# Recognition of the ribosomal silencing factor RsfS by a helical minibinder

RsfS is a bacterial protein that keeps the two ribosomal subunits from joining. The target here comes from Spirochaetaceae, and the binder has 94 residues.

Target sequence: MENVVINDVLTLAKEIEGLKGSNTLALNLMEHCSWTSYFIITTCSSNAHLKGVVNEIRGKIHSMGYSIKQNRKNTGDSNWVLLDCGDFIIHLMNDELREYYNLEELWKDSEVVYSSSSNVS

Starting binder: MSKKKKIAKKFIEEFVKEVEKAVPDKNGPATDEEIEKIVTLAAIMLMYFSLYEDIDISEAFYRLEDIEDARKKKKTKKEIVDELKEVMKEVMLQ

The target site combines aromatic residues (Trp35, Trp80, Tyr100, Tyr101, Trp107) with leucines (Leu82, Leu103, Leu106), and takes in a polar loop around Asn71. The binder lays its second helix across this surface, with further contacts from the first and third. All structures and binding effects described here come from computation, not experiment.

Each design mutates the best binder so far, called the working design.

## Design 1: p.Glu18Met

Glu18, in the binder's first helix, grazes target His32, Ser34 and Trp35. In the prediction, p.Glu18Met seems to leave affinity intact. Methionine settles against target Trp35 and Trp107, but these contacts bring no clear benefit, and the starting binder remains the working design.

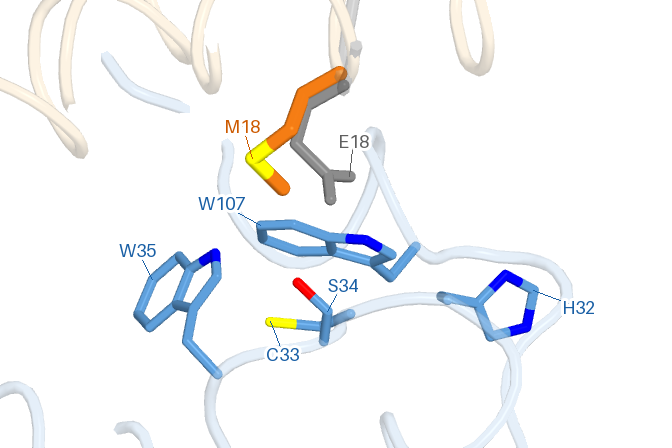
The site of p.Glu18Met, with the old side chain gray, the new one orange, and target His32, Cys33, Ser34, Trp35 and Trp107 blue. Throughout, dashed lines are the polar contacts of just the one model drawn; the discussion ignores those that don't recur across predictions.

## Design 2: p.Ile55Gln

Ile55 lies in a binder loop and has no lasting contact with the target. Here p.Ile55Gln sharply lowers predicted binding and is dropped. No reliable bound arrangement emerges. Direct contacts cannot explain this, although the binder may need a hydrophobic residue here to hold its shape.

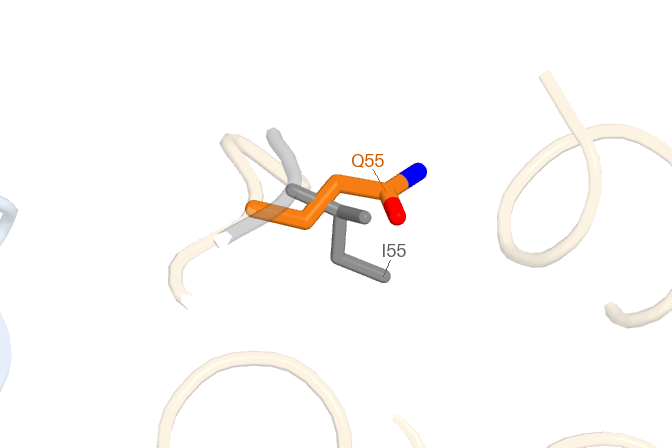
The site of p.Ile55Gln, with no target residue near enough to draw.

## Design 3: p.Ile55Leu and p.Ile57Glu

Neither binder Ile55 nor Ile57, in the third helix, steadily touches the target. Computed ranking places p.Ile55Leu with p.Ile57Glu above the working design, and both mutations are carried forward.

Glu57 forms a salt bridge with target Lys73, while Leu55 stays out of contact. Elsewhere the binder gains contacts with target Leu97 and Tyr100, and exchanges some packing on Trp35 for a hydrogen bond. Charge pairing is a plausible cause, but neither mutation is tested alone.

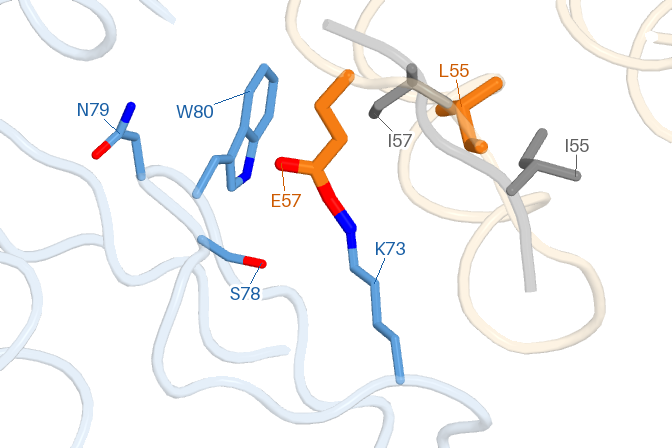
The mutations p.Ile57Glu and p.Ile55Leu near target Lys73, Ser78, Asn79 and Trp80, with the old binder laid onto the new pose.

## Design 4: p.Leu51Ile and p.Tyr52Asn

In the binder's second helix, Leu51 rests on target Leu82, and Tyr52 brushes target Lys69 and Arg72. The binder bearing p.Leu51Ile and p.Tyr52Asn is predicted to stick less well than the working design, and is set aside.

Ile51 touches target Gln70 and Leu82, and Asn52 hydrogen-bonds to target Asp84, but packing on target Tyr100 and Tyr101 thins. Both new residues favor helices less than their predecessors, which may outweigh the local gains.

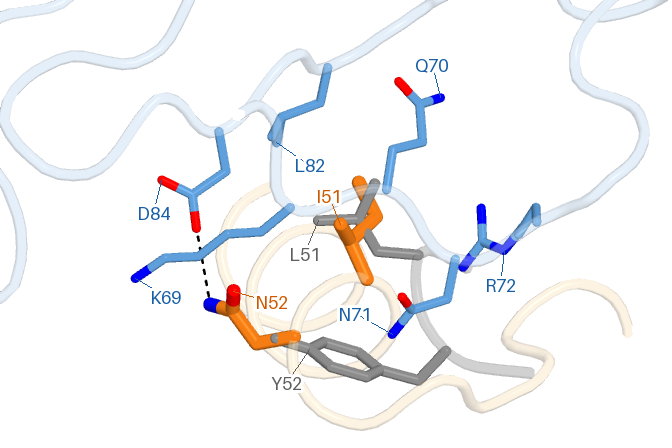
The mutations p.Leu51Ile and p.Tyr52Asn beside target Lys69 to Arg72, Leu82 and Asp84.

## Design 5: p.Glu14Tyr and p.Met47Tyr

Binder Glu14, in the first helix, skims target Trp35, while Met47, in the second, lies against target Trp80. Together, p.Glu14Tyr and p.Met47Tyr seem to diminish modelled affinity greatly, and neither is kept. The complex has no dependable pose. A rigid ring at position 47 may crowd Trp80, though either tyrosine could be responsible.

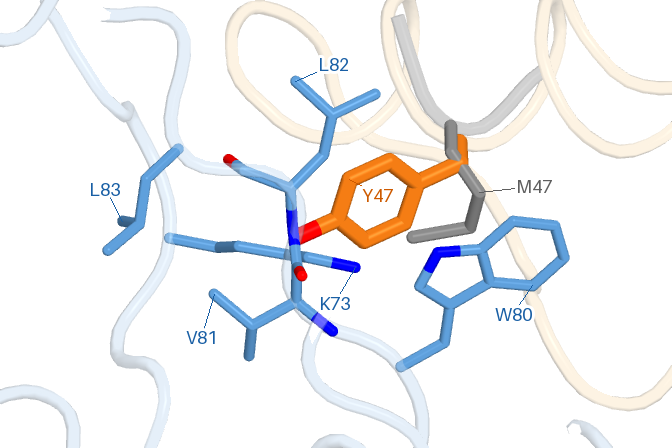
The mutation p.Met47Tyr, laid onto the earlier pose, near target Lys73 and Trp80 to Leu83.

## Design 6: p.Ser50Pro

Ser50, late in the binder's second helix, lightly touches target Asn71 and Lys73. Here p.Ser50Pro lowers predicted binding steeply and is rejected. Proline only grazes target Gln70. Binder Glu57 gains a salt bridge with target Arg72, but binder Glu65 and Glu68 lose interactions with target Tyr100. Lacking a backbone amide hydrogen, proline probably distorts the helix and shifts the binder.

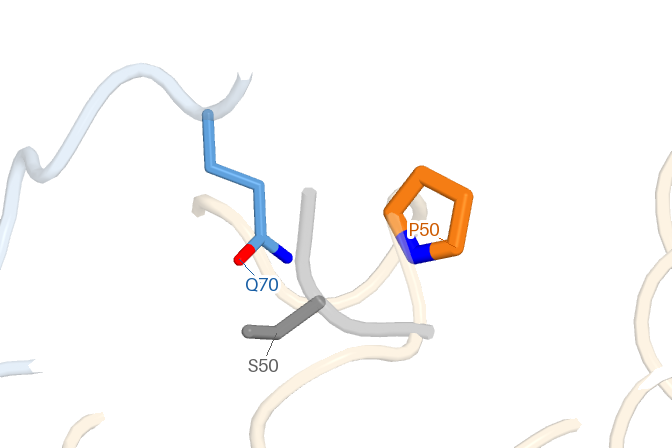
The mutation p.Ser50Pro beside target Gln70, with the old binder laid onto the new pose.

## Design 7: p.Glu18Gln and p.Ala43Asn

Binder Glu18 now hydrogen-bonds to target Trp35, and Ala43, in the second helix, nestles against target Trp80 and Tyr101. The calculation places p.Glu18Gln with p.Ala43Asn far below the working design, which stands. No trustworthy pose is found. Asparagine may be too large and polar for the space by those rings, but its effect is not isolated.

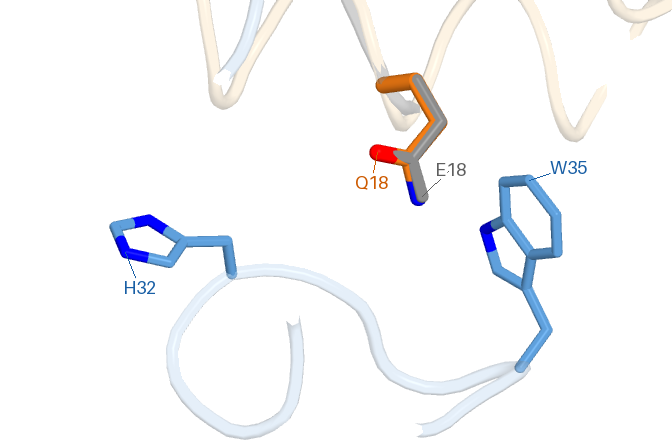
The mutation p.Glu18Gln, laid onto the earlier pose, near target His32 and Trp35.

## Design 8: p.Leu41Met and p.Asp54Ser

Leu41, in the binder's second helix, contacts target Leu106 and Trp107, and binder loop residue Asp54 forms a salt bridge with target Arg72. The binder bearing p.Leu41Met and p.Asp54Ser is expected to stick far worse than the working design, and is discarded. Met41 keeps Leu106 but misses Trp107, while Ser54 finds no steady partner. Lost packing, lost charge pairing or both could account for the fall.

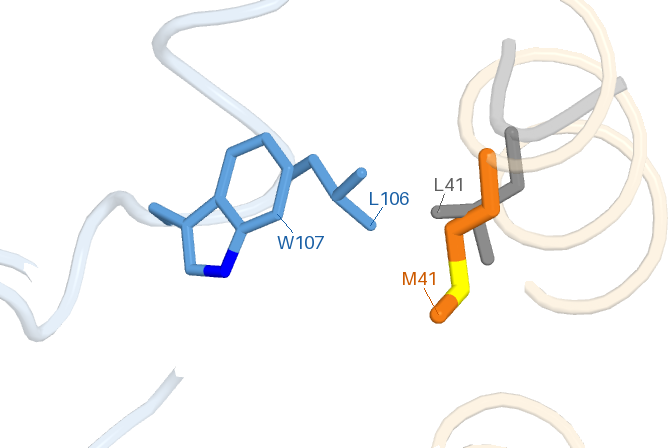
The mutation p.Leu41Met beside target Leu106 and Trp107.

## Design 9: p.Val39Ile

Val39, in the binder's second helix, only just reaches target Tyr101. The mutation p.Val39Ile seems to leave predicted affinity about the same and is not adopted. Isoleucine makes an equally marginal contact, suggesting that its extra carbon has little to engage.

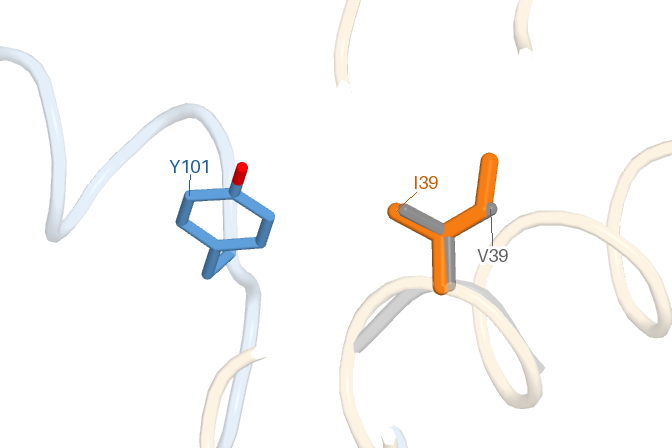
The mutation p.Val39Ile beside target Tyr101.

## Design 10: p.Lys21Thr and p.Glu57Tyr

Lys21, in the binder's first helix, brushes target His32 and Ser34, and binder Glu57 pairs with target Lys73. Here p.Lys21Thr with p.Glu57Tyr lowers computed binding, so both are dropped. Thr21 has no stable contact, and Tyr57 merely grazes target Asp77. The missing salt bridge is a likely cause, although threonine may contribute.

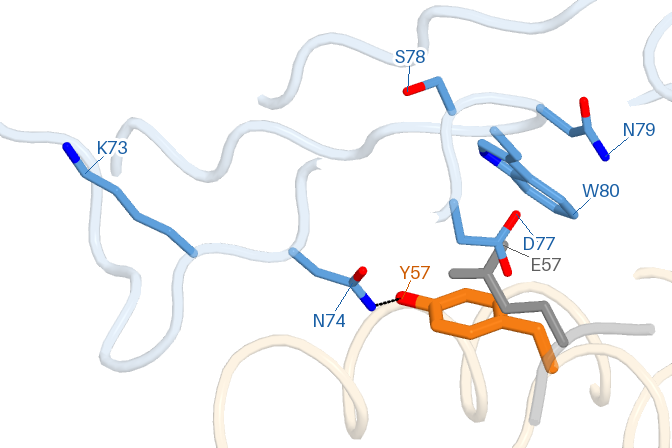
The mutation p.Glu57Tyr near target Lys73, Asn74 and Asp77 to Trp80.

## Design 11: p.Met47Phe and p.Glu68Leu

Binder Met47 contacts target Trp80, while Glu68, in the third helix, both leans on and hydrogen-bonds to target Tyr100. Prediction puts p.Met47Phe with p.Glu68Leu far below the working design, and neither is retained. The binder's placement becomes uncertain. Leucine's side chain cannot supply the hydrogen bond, and a ring at position 47 is again a suspect.

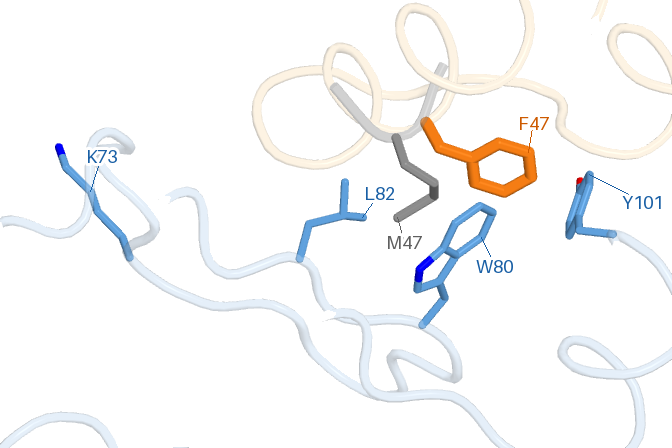
The mutation p.Met47Phe among target Lys73, Trp80, Leu82 and Tyr101.

## Design 12: p.Met47Leu

This time binder Met47, the neighbor of target Trp80, changes alone. The binder bearing p.Met47Leu is predicted to stick about as well as the working design, which stays in place. Leucine reaches target Leu82 as well as Trp80, but the binder's third helix loses contacts with target Leu97 and Tyr101. The gains and losses may cancel.

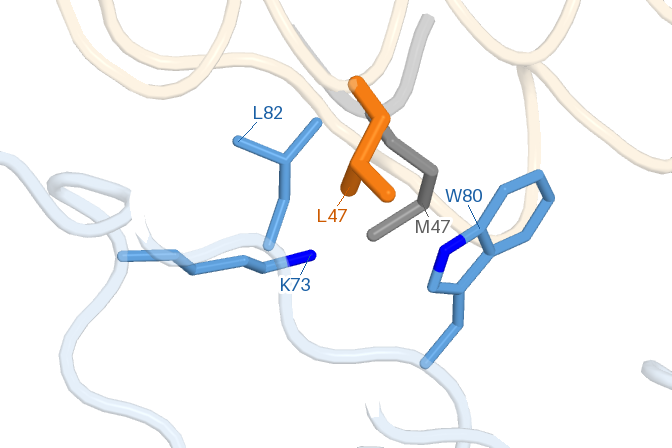
The mutation p.Met47Leu beside target Lys73, Trp80 and Leu82.

## Design 13: p.Phe61Trp

Phe61, in the binder's third helix, fits against target Trp80, Leu97 and Tyr101. In the model, p.Phe61Trp seems to diminish affinity, so phenylalanine stays. Tryptophan keeps both aromatic partners but loses Leu97, suggesting that the larger ring fits this surface less closely.

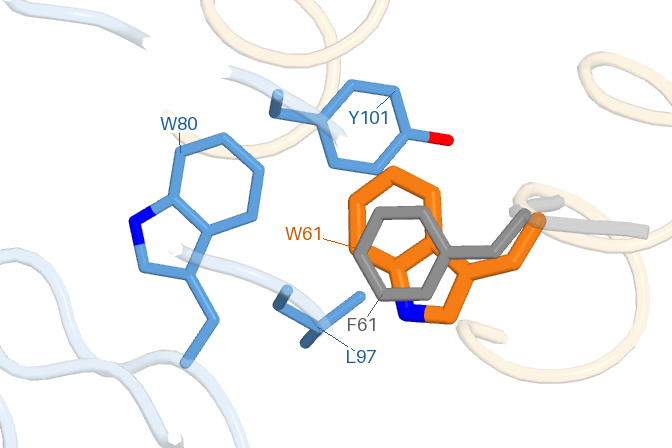
The mutation p.Phe61Trp among target Trp80, Leu97 and Tyr101.

## Design 14: p.Glu65Leu and p.Glu68Ala

Binder Glu65 and Glu68 both lie against target Tyr100, with Glu68 adding a hydrogen bond. Here p.Glu65Leu with p.Glu68Ala lowers predicted binding greatly, and the pair is rejected. No convincing complex is obtained. Both designs that replace Glu68 fare badly, hinting that its hydrogen bond matters, but each carries a second mutation.

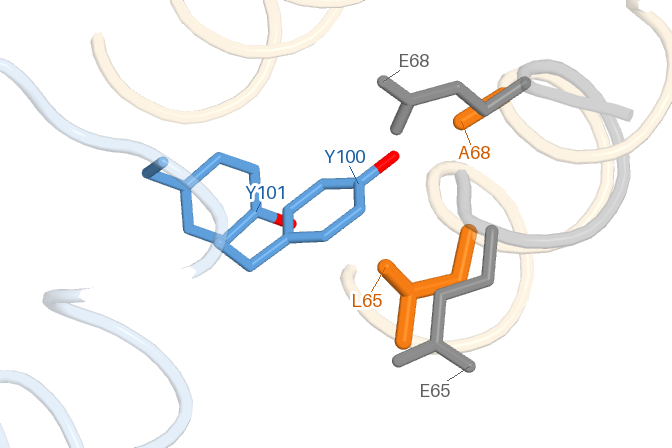
The mutations p.Glu65Leu and p.Glu68Ala near target Tyr100 and Tyr101.

## Design 15: p.Ile44Arg and p.Tyr48Met

In the binder's second helix, Ile44 meets target Trp80, Leu103 and Trp107. Binder Tyr48 contacts target Trp35, Leu82 and Ile89, and hydrogen-bonds to Asp84. Computed ranking places p.Ile44Arg with p.Tyr48Met far below the working design, and both are dropped.

The binder cannot be placed with confidence. Arginine would probably bury a charge among hydrophobic groups, and methionine lacks tyrosine's ring and hydroxyl.

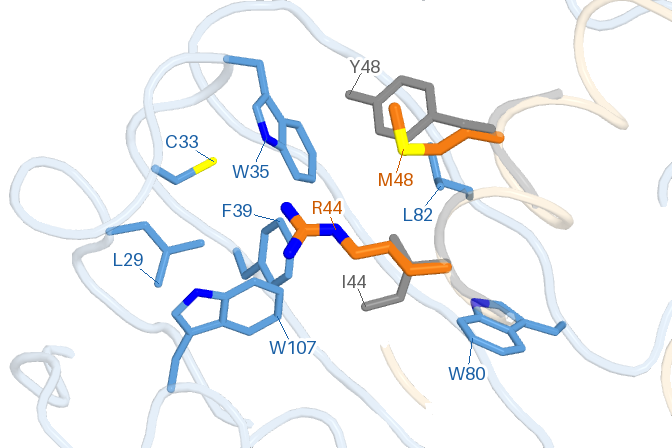
The mutations p.Ile44Arg and p.Tyr48Met, laid onto the earlier pose, near target Trp35, Phe39, Trp80, Leu82 and Trp107.

## Design 16: p.Glu18Met and p.Met47Leu

Binder Glu18 hydrogen-bonds to target Trp35, and binder Met47 rests on target Trp80. The binder bearing p.Glu18Met and p.Met47Leu is predicted to stick better than the working design, and replaces it.

Met18 lies against target Cys33, Trp35 and Trp107, and Leu47 spans target Trp80 and Leu82. Binder Glu14 also engages target Ser34 and Trp35, although binder Tyr48 loses some packing. Each mutation was about neutral alone, p.Glu18Met on the starting binder, so two modest hydrophobic gains may be adding up.

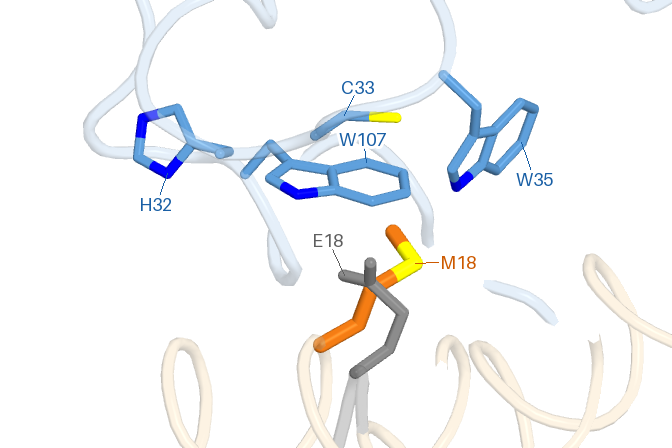
The mutation p.Glu18Met beside target His32, Cys33, Trp35 and Trp107.

## Design 17: p.Leu51Thr

Binder Leu51 now touches target Gln70 and Leu82, and makes backbone hydrogen bonds with target Asn71 and Arg72. The mutation p.Leu51Thr seems to enhance predicted affinity and is kept.

Threonine rests against target Lys69 and preserves the backbone bond to Asn71, while binder Tyr52 lets go of target Gln70 and Asp84. A smaller, polar residue may suit this polar loop, but the contacts do not clearly explain the gain.

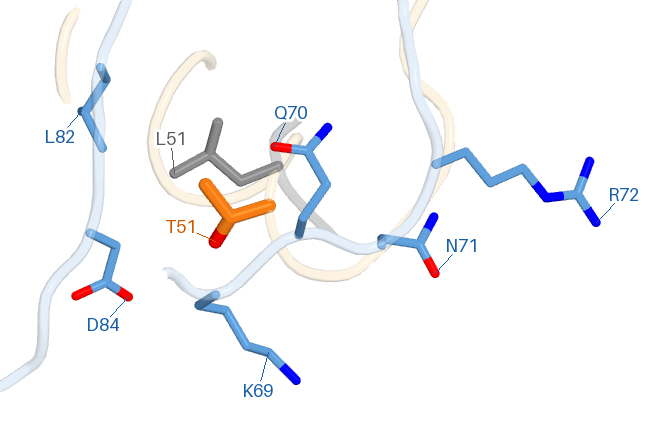
The mutation p.Leu51Thr beside target Lys69 to Arg72, Leu82 and Asp84.

## What RsfS asks of a binder

Design 17 is the best overall and is predicted to bind far better than the start. It carries p.Glu18Met, p.Met47Leu, p.Leu51Thr, p.Ile55Leu and p.Ile57Glu.

Final binder: MSKKKKIAKKFIEEFVKMVEKAVPDKNGPATDEEIEKIVTLAAIMLLYFSTYEDLDESEAFYRLEDIEDARKKKKTKKEIVDELKEVMKEVMLQ

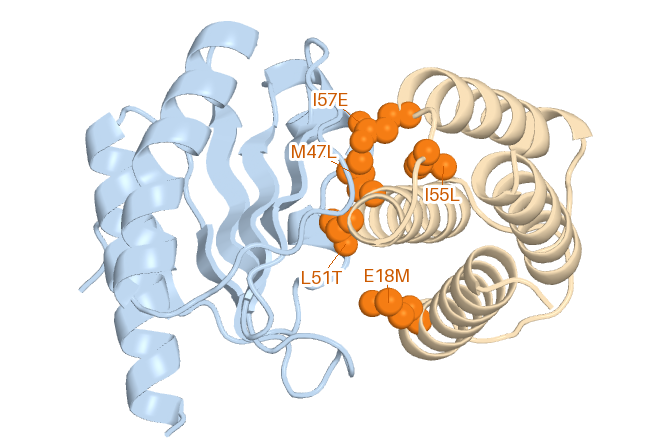
The whole final complex, with the target pale blue, the binder pale orange and side chains that differ from the start as orange spheres.

The predictions favor a largely hydrophobic face on the binder's second helix. Thr40, Leu41, Ala43, Ile44, Met45, Leu47 and Tyr48 cover the target's tryptophans and leucines, and Thr40 also hydrogen-bonds to the backbone of target Tyr101. On the flanks, the favored binder residues are phenylalanine rather than tryptophan at 61, and methionine at 18 when paired with leucine at 47.

Toward the target's polar loop, the predictions prefer threonine at binder position 51, while position 55 appears to need a hydrophobic residue even without touching the target. Acidic residues at 54, 57 and 68 seem worth keeping, although the evidence comes from paired mutations and their earlier contacts are not seen in the final interface.

The predictions argue most directly against proline at 50 and glutamine at 55. With less certainty, since other mutations accompanied them, they also disfavor a larger polar residue at 43, a charge at 44 and aromatic rings at 47.